# Reading a minibinder's interface with a DUF937 protein

The target is a DUF937 domain-containing protein from Cyclobacteriaceae, possibly just one domain of it. Its binding site combines helices, glycine-rich loops and a short strand, offering both hydrophobic side chains and exposed backbone.

Target sequence: MLQDIINQTEDGLLSDLKGKIGLDEDKAKETLNVSKDSLISSLGKEVGSGNIDGILNMLNAGPGAQNTDLFKNLMAGLNSSYISKLGISPEMASKIGNLVLPMIVSAISGSKSGEIGKVDLMKMLGEGFGGSLMGKAGDLLKGGLGNLFK

The binder has 73 residues, arranged as five strands followed by a helix.

Starting sequence: EVLILVFRANFYLPDGETVPAWIILYLDKDEDMMIVNLYEHKGKYILRVIFNGKIKYKELTKEEYEKFVKELQ

In silico complex, binder last:
Amino acid sequence: MLQDIINQTEDGLLSDLKGKIGLDEDKAKETLNVSKDSLISSLGKEVGSGNIDGILNMLNAGPGAQNTDLFKNLMAGLNSSYISKLGISPEMASKIGNLVLPMIVSAISGSKSGEIGKVDLMKMLGEGFGGSLMGKAGDLLKGGLGNLFK
Amino acid sequence: EVLILVFRANFYLPDGETVPAWIILYLDKDEDMMIVNLYEHKGKYILRVIFNGKIKYKELTKEEYEKFVKELQ
């Protein structure tokens, strides 16, 4: 369950933010909220742009995830958000990003034995964005979209 | 089994802007995915579809846009 993954990752991240970075509990919680908002926003943009394969490749790359273009883009977005929303130095933002992003990606990748597929990604996106299943809307879109391809 | 997910998120335009959009993911039982973006940009209402690596656009009337949004809710 995606919520269980977030909860387990959150405890480890809070511990590391306090112990390795030196943040107090309130600041560590604020940093995690900024992290979640940045990552959700960035993933929504990638999905809307059609980059489903890029997300799956990153999540299934194991140790190689950090070398993907998507990981680097997510890191840049995190660091920008930390600077603008937390008011911290670029050096501190980089330290926090280098701690946070690998842990979150690893937690998602490890949430399922075997590869992460398109169904798994859709379930995670539904939980992350509060999305809903739309059977009747799907029928309407499929019929109307068929006309677009004529 | 067919899976349909509807959510609201920002997405990238070709010119580098991001706009809020309704994003619809349609995954059929063969794992073929269609991605639909429904958004307003510069006074126009746009339906953008990605399927099998092809991208198609259609400008909607305001009435068509509002009908689609109502069906997503």

All structures and binding effects here are computed rather than measured, and they may be mistaken. Each step is made on the current lead, the best design so far, and compared with it.

## The first strand and the neighboring sheet

Step 1. Owing to Leu5 to Arg and Val6 to Ala, the complex is predicted to be neither stronger nor weaker. Arg5 keeps target Met122, leaves Leu125 and hydrogen-bonds to the Gly126 backbone. The pose shifts, and binder residue 6 swaps its backbone partner from target Ser132 to Glu127. New contacts seem to offset lost ones, and the starting design remains the current lead.

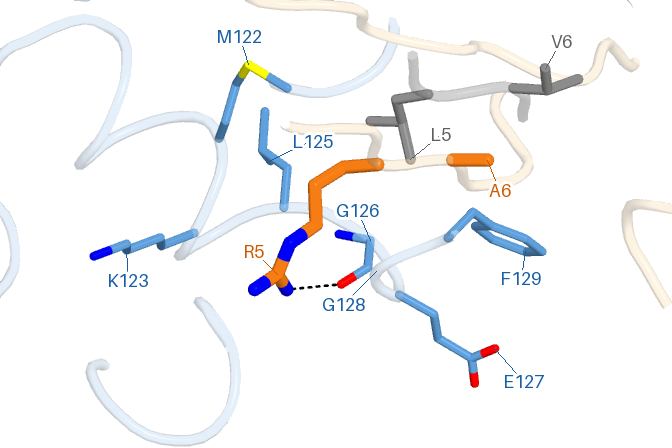
Leu5 to Arg and Val6 to Ala, with old side chains gray, new ones orange and target residues, including Met122, Gly126 and Glu127, blue. The close-ups each come from a single predicted structure, whose polar contacts are dashed; a bond that most other predictions lack is treated as absent in the text.

Step 2. For Ile35 to His with Gln73 to Met, the prediction is weaker binding than the current lead. His35 lies against target Gly50 and Ile52 as isoleucine did, while binder residue 73 has no lasting contact in either form. A polar ring may suit this nonpolar patch poorly, though the substitutions are not separated. Both are dropped.

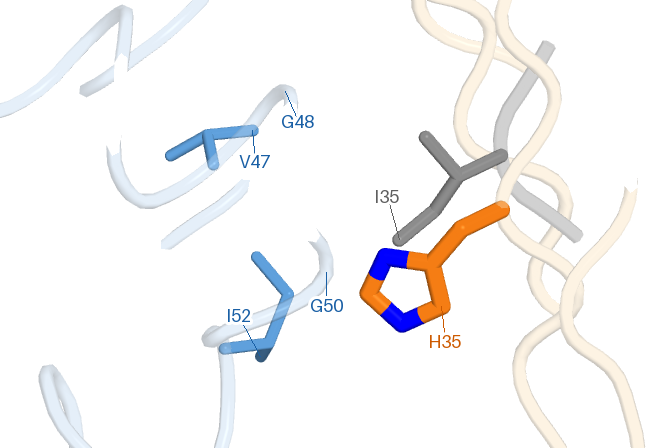
Ile35 to His beside target Val47, Gly48, Gly50 and Ile52.

Step 3. Ile4 to Val: no real change in predicted binding. Isoleucine rests on target Met134 and Gly138. Valine keeps Gly138, reaches Leu141 and meets Met134 through a backbone hydrogen bond. The trade looks even, and Ile4 stays.

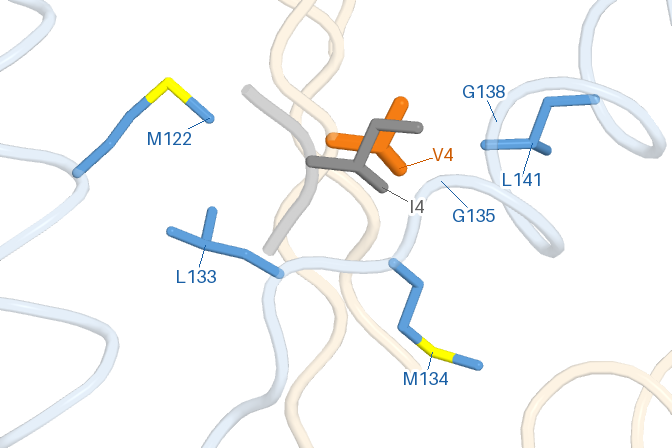
Ile4 to Val near target Met134, Gly138 and Leu141.

Step 4. Owing to Phe11 to Thr and Asn37 to His, the modelled complex weakens. Before, Phe11 lies on target Gly48 and Asn37 only grazes it. Afterwards, both new residues touch that glycine and hydrogen-bond to its backbone. These bonds may not repay the cost of stripping water from polar groups, and the pair is discarded.

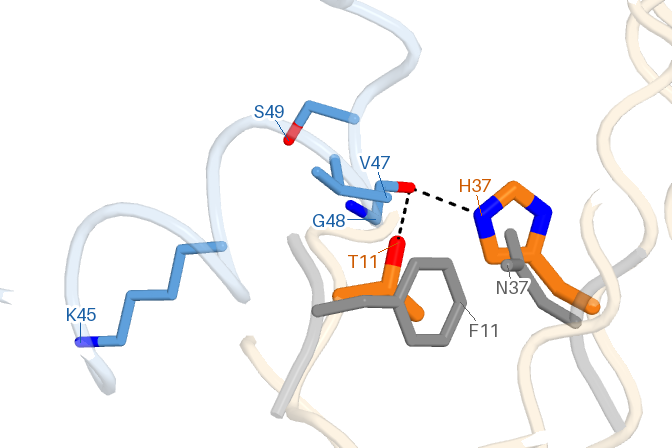
Phe11 to Thr and Asn37 to His around target Lys45, Gly48 and Ser49.

Step 5. For Val6 to Tyr, predicted binding is level with the current lead. The backbone hydrogen bond to target Ser132 persists, and the ring adds packing against Ser132 and Met134. However, binder Ala9 leaves target Phe129 and binder Arg48 loses its bond to target Gly48, perhaps cancelling the gain. Val6 stays.

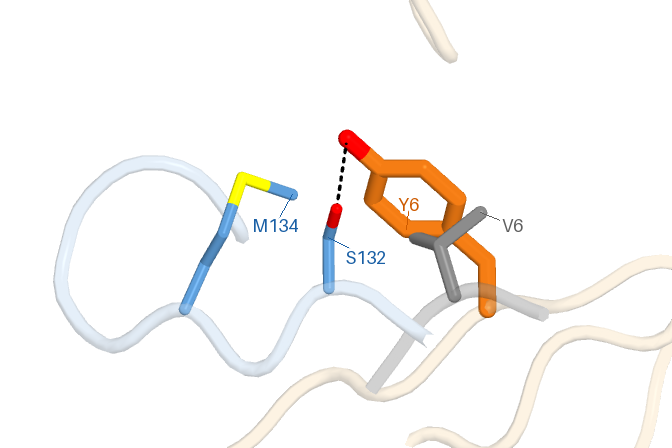
Val6 to Tyr beside target Ser132 and Met134.

Step 6. Tyr12 to Ser with Met33 to Tyr: essentially no change in computed binding. Serine gives up most of the contact with target Lys45, while Tyr33 holds target Ile52 and Lys118 but not Met122. Binder Leu25 and Ile35 find new contacts nearby, which may compensate. Neither substitution is kept.

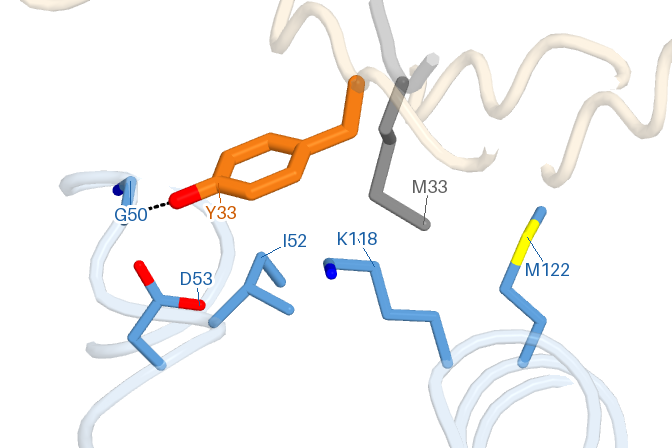
Met33 to Tyr among target Ile52, Lys118 and Met122.

## Around target Gly48 and Met122

Step 7. Owing to Phe11 to Val, the predicted complex strengthens greatly, and this design becomes the current lead. Both side chains sit on target Gly48, so the contact changes lie elsewhere. Binder Leu5 gains target Ser132, binder Phe7 moves from target Val47 to Gly44, and binder Tyr12 hydrogen-bonds to target Glu46, although Ile4 and Met33 of the binder lose some packing. My inference is that a compact nonpolar residue lets the sheet settle better against this helix.

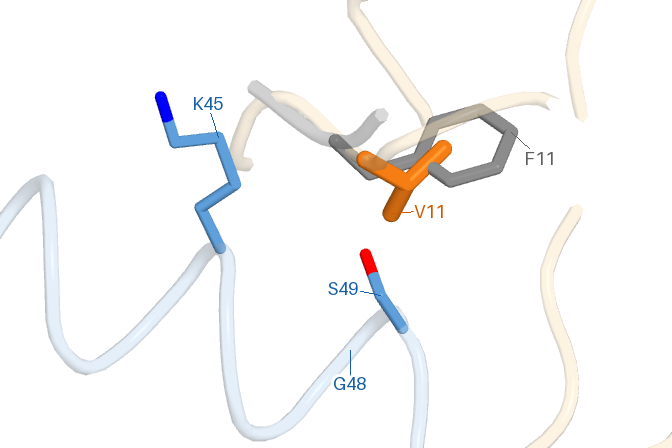
Phe11 to Val facing target Lys45, Gly48 and Ser49.

Step 8. For Thr18 to Val with Ile35 to Ala, the prediction is far weaker binding. Binder residue 18 only brushes target Lys45 either way. Ile35 covers target Gly48, Gly50 and Ile52, whereas alanine scarcely reaches Val47 and Gly50. That lost packing is the likelier cause, and neither substitution goes forward.

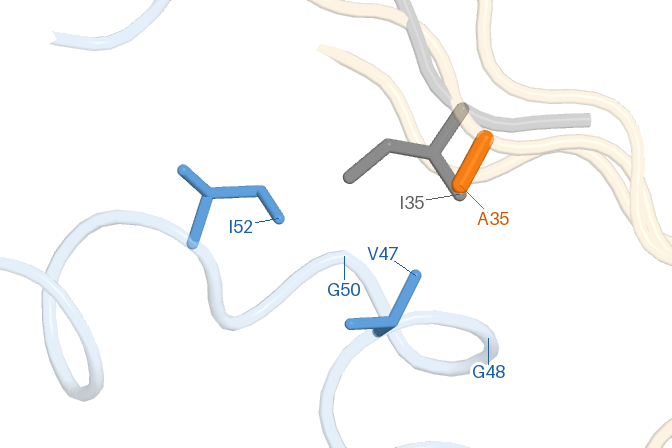
Ile35 to Ala opposite target Val47, Gly48, Gly50 and Ile52.

Step 9. Ile4 to Leu with Val11 to Tyr: a worse binder by prediction. Leu4 keeps the backbone bond to target Met134 and adds Ala137 and Leu140. Tyr11 still meets target Gly48, but binder Phe7 loses target Gly44, and binder Tyr12 loses its bonds to target Glu46 and Ser49. An aromatic ring at position 11 may be too bulky, though Leu4 could contribute. The current lead stands.

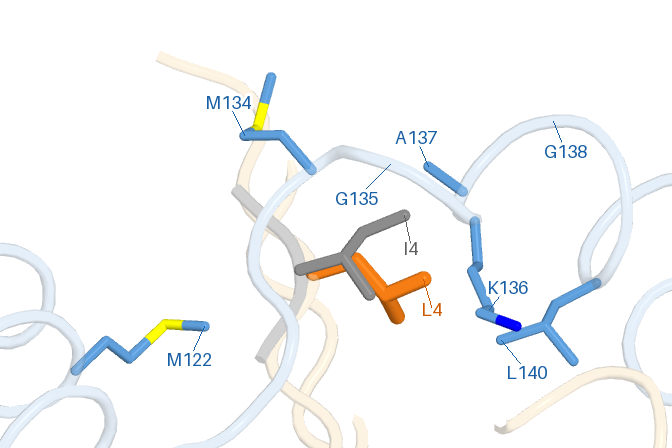
Ile4 to Leu near target Met134, Ala137 and Leu140.

Step 10. Owing to Leu25 to Lys and Glu71 to Ala, the complex is predicted to weaken sharply. The binder can no longer be placed reliably, so its new contacts cannot be read. In the current lead, Leu25 lies against target Val47 and Met122, while Glu71 has no stable target partner. Burying a charge at position 25 is the plausible problem, and the pair is rejected.

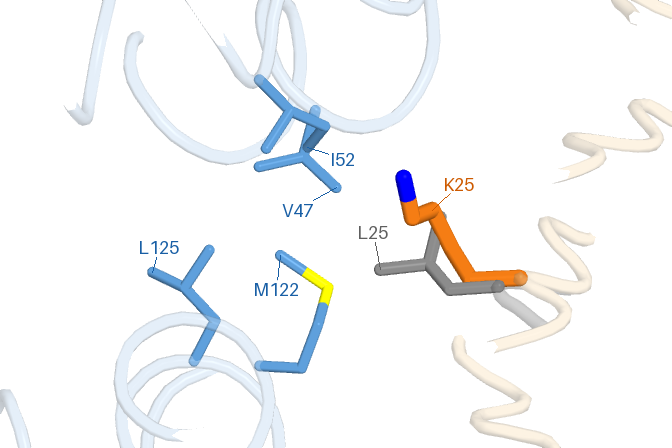
Leu25 to Lys with target Val47, Ile52, Met122 and Leu125.

## Along the target's C-terminal region

Step 11. For Tyr26 to Leu with Tyr57 to Met, computed binding is about unchanged. Tyr26 touches target Leu145, and leucine extends this to Leu141 and Lys142. Binder residue 57 goes from no regular contact to skimming target Phe149, while binder Leu5 loses target Leu133. The added contacts bring no evident benefit, so both tyrosines stay.

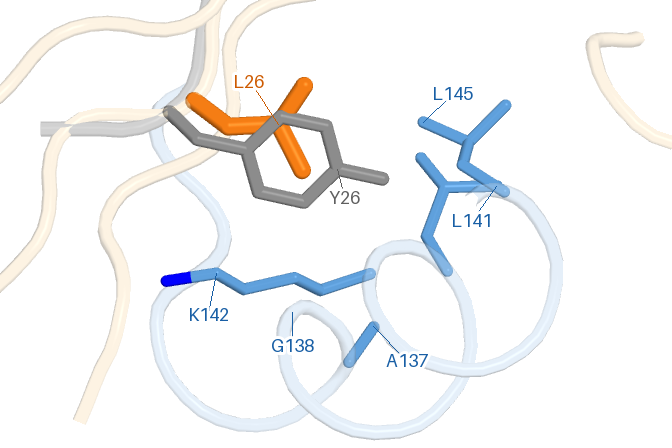
Tyr26 to Leu beside target Leu141, Lys142 and Leu145.

Step 12. Leu5 to Val with Ile24 to Phe: a poorer predicted binder. Leu5 spans target Met122, Leu125, Gly126 and Gly131 through Leu133, but valine retains only Met122 and Leu133. Binder residue 24 makes no persistent target contact in either form. The shorter reach at position 5 probably matters, although Phe24 might disturb the binder's own packing. Both are set aside.

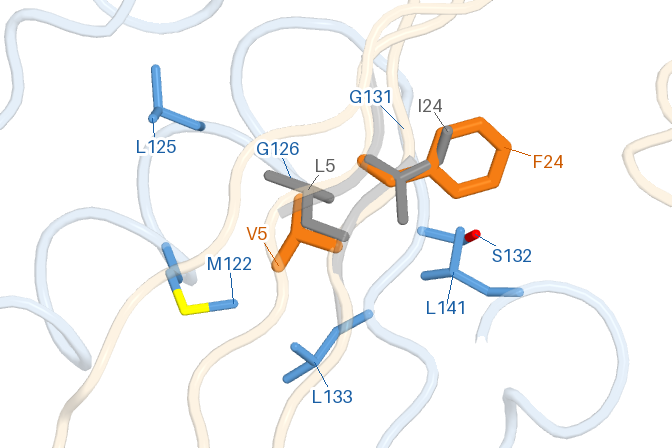
Leu5 to Val and Ile24 to Phe with target Met122, Leu125, Leu133 and Leu141.

Step 13. Owing to Glu31 to Asn and Arg48 to Lys, the modelled complex strengthens, and both enter the current lead. Binder residue 31 keeps its backbone hydrogen bond to target Lys118, and binder residue 48 remains at the fringe of target Gly48 and Ser49. Elsewhere packing is reshuffled: for example, binder Met33 regains target Lys118, and binder Asn37 meets target Gly48 as Val11 leaves it. These contacts do not clearly explain the gain.

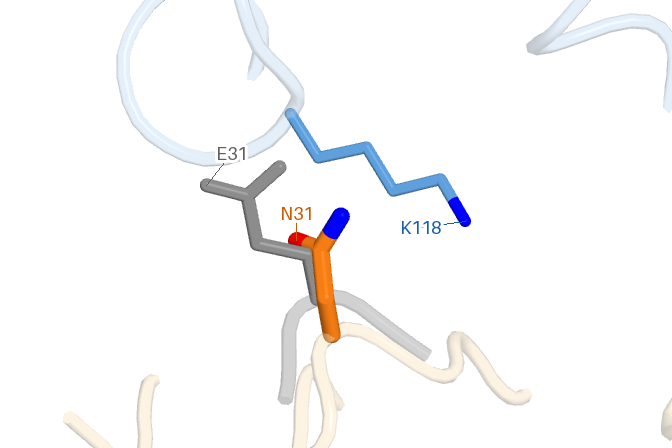
Glu31 to Asn beside target Lys118.

## The target's strand and flanking helices

Step 14. For Ile4 to Ala, predicted binding roughly matches the current lead. Alanine sheds the packing against target Met134, Ala137, Gly138 and Leu141, yet preserves the backbone bond to Met134. The main chain thus seems to matter more here than the side chain. Ile4 is retained.

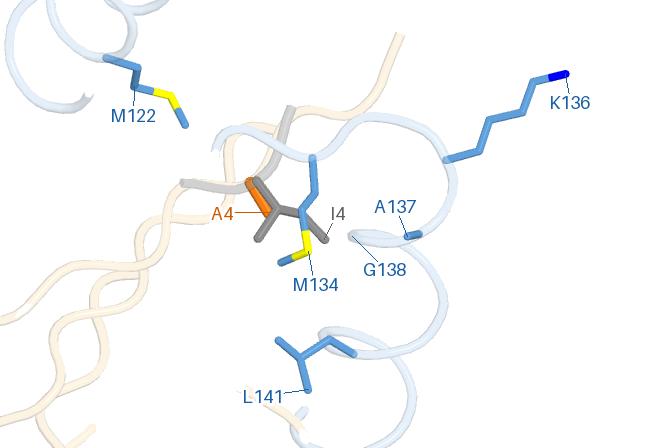
Ile4 to Ala near target Met134, Ala137, Gly138 and Leu141.

Step 15. Val6 to Trp with Phe68 to Tyr: a better predicted binder, which becomes the current lead. Trp6 keeps the backbone bond to target Ser132 and adds packing on Ser132 and Met134. In the binder's helix, residue 68 moves from target Leu140 to Gly144 and Leu145. Either could help, but tyrosine at position 6 makes similar contacts without a gain in step 5, so an aromatic ring there is not a sufficient explanation.

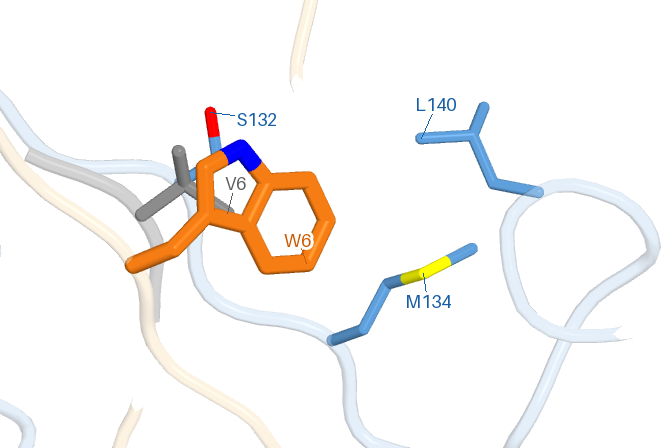
Val6 to Trp with target Ser132, Met134 and Leu140.

Step 16. Owing to Leu25 to Ala and Met34 to Pro, the computed complex weakens greatly. Ala25 loses target Val47 and hardly reaches Met122, and binder Leu3 and Leu5 also lose contacts. Pro34 still touches target Phe149, but proline lacks the backbone NH used in strand pairing. A cavity, a distorted sheet or both could be responsible, and neither substitution is kept.

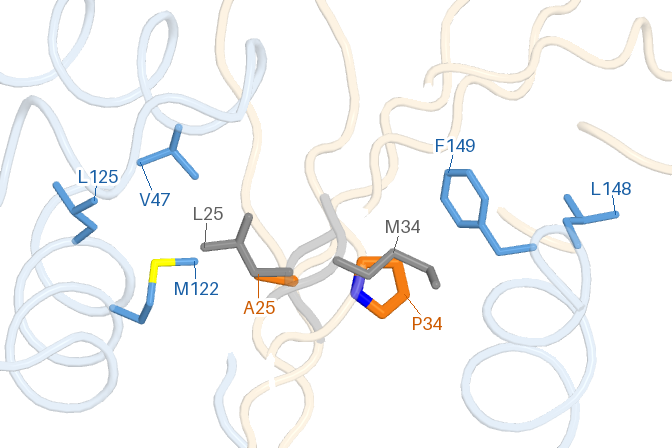
Leu25 to Ala and Met34 to Pro with target Val47, Met122 and Phe149.

## The whole interface

The best design carries Val6 to Trp, Phe11 to Val, Glu31 to Asn, Arg48 to Lys and Phe68 to Tyr. It is predicted to bind far better than the start, with a confidently modelled interface.

Final sequence: EVLILWFRANVYLPDGETVPAWIILYLDKDNDMMIVNLYEHKGKYILKVIFNGKIKYKELTKEEYEKYVKELQ

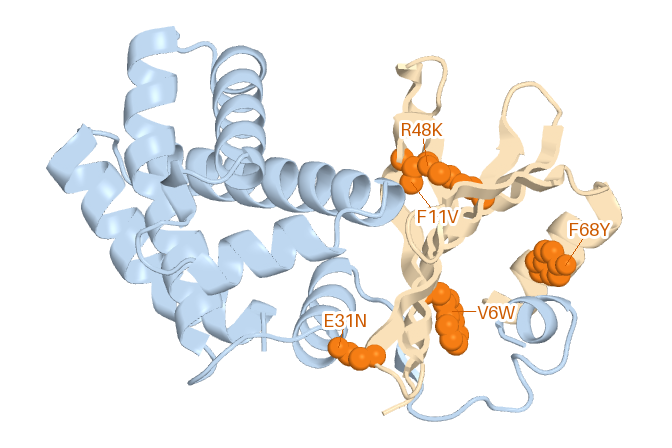
The final complex, with the target pale blue, the binder pale orange and side chains that differ from the start as orange spheres.

The predictions favor a hydrophobic sheet face with enough reach to cover the target's helices. Binder Leu5 meets target Met122 and Leu125, Leu25 meets target Val47 and Met122, and Ile35 meets target Gly50 and Ile52. Binder Leu3, Leu27 and Met33 complete the packing around Met122. At binder position 11 they favor compact, nonpolar valine, the only gain traced to a single substitution.

Binder positions 4 and 6 pair through their backbones with target Met134 and Ser132, and they tolerate varied side chains. Trp6 is favored together with Tyr68, whose helix covers target Leu145, and Asn31 together with Lys48, each only as a pair.

The predictions argue against shortening binder residues 5, 25 or 35, placing lysine at 25 or histidine at 35, using an aromatic or polar residue at 11, and putting proline at 34. Most of these cautions rest on paired substitutions, so the individual causes remain inferences.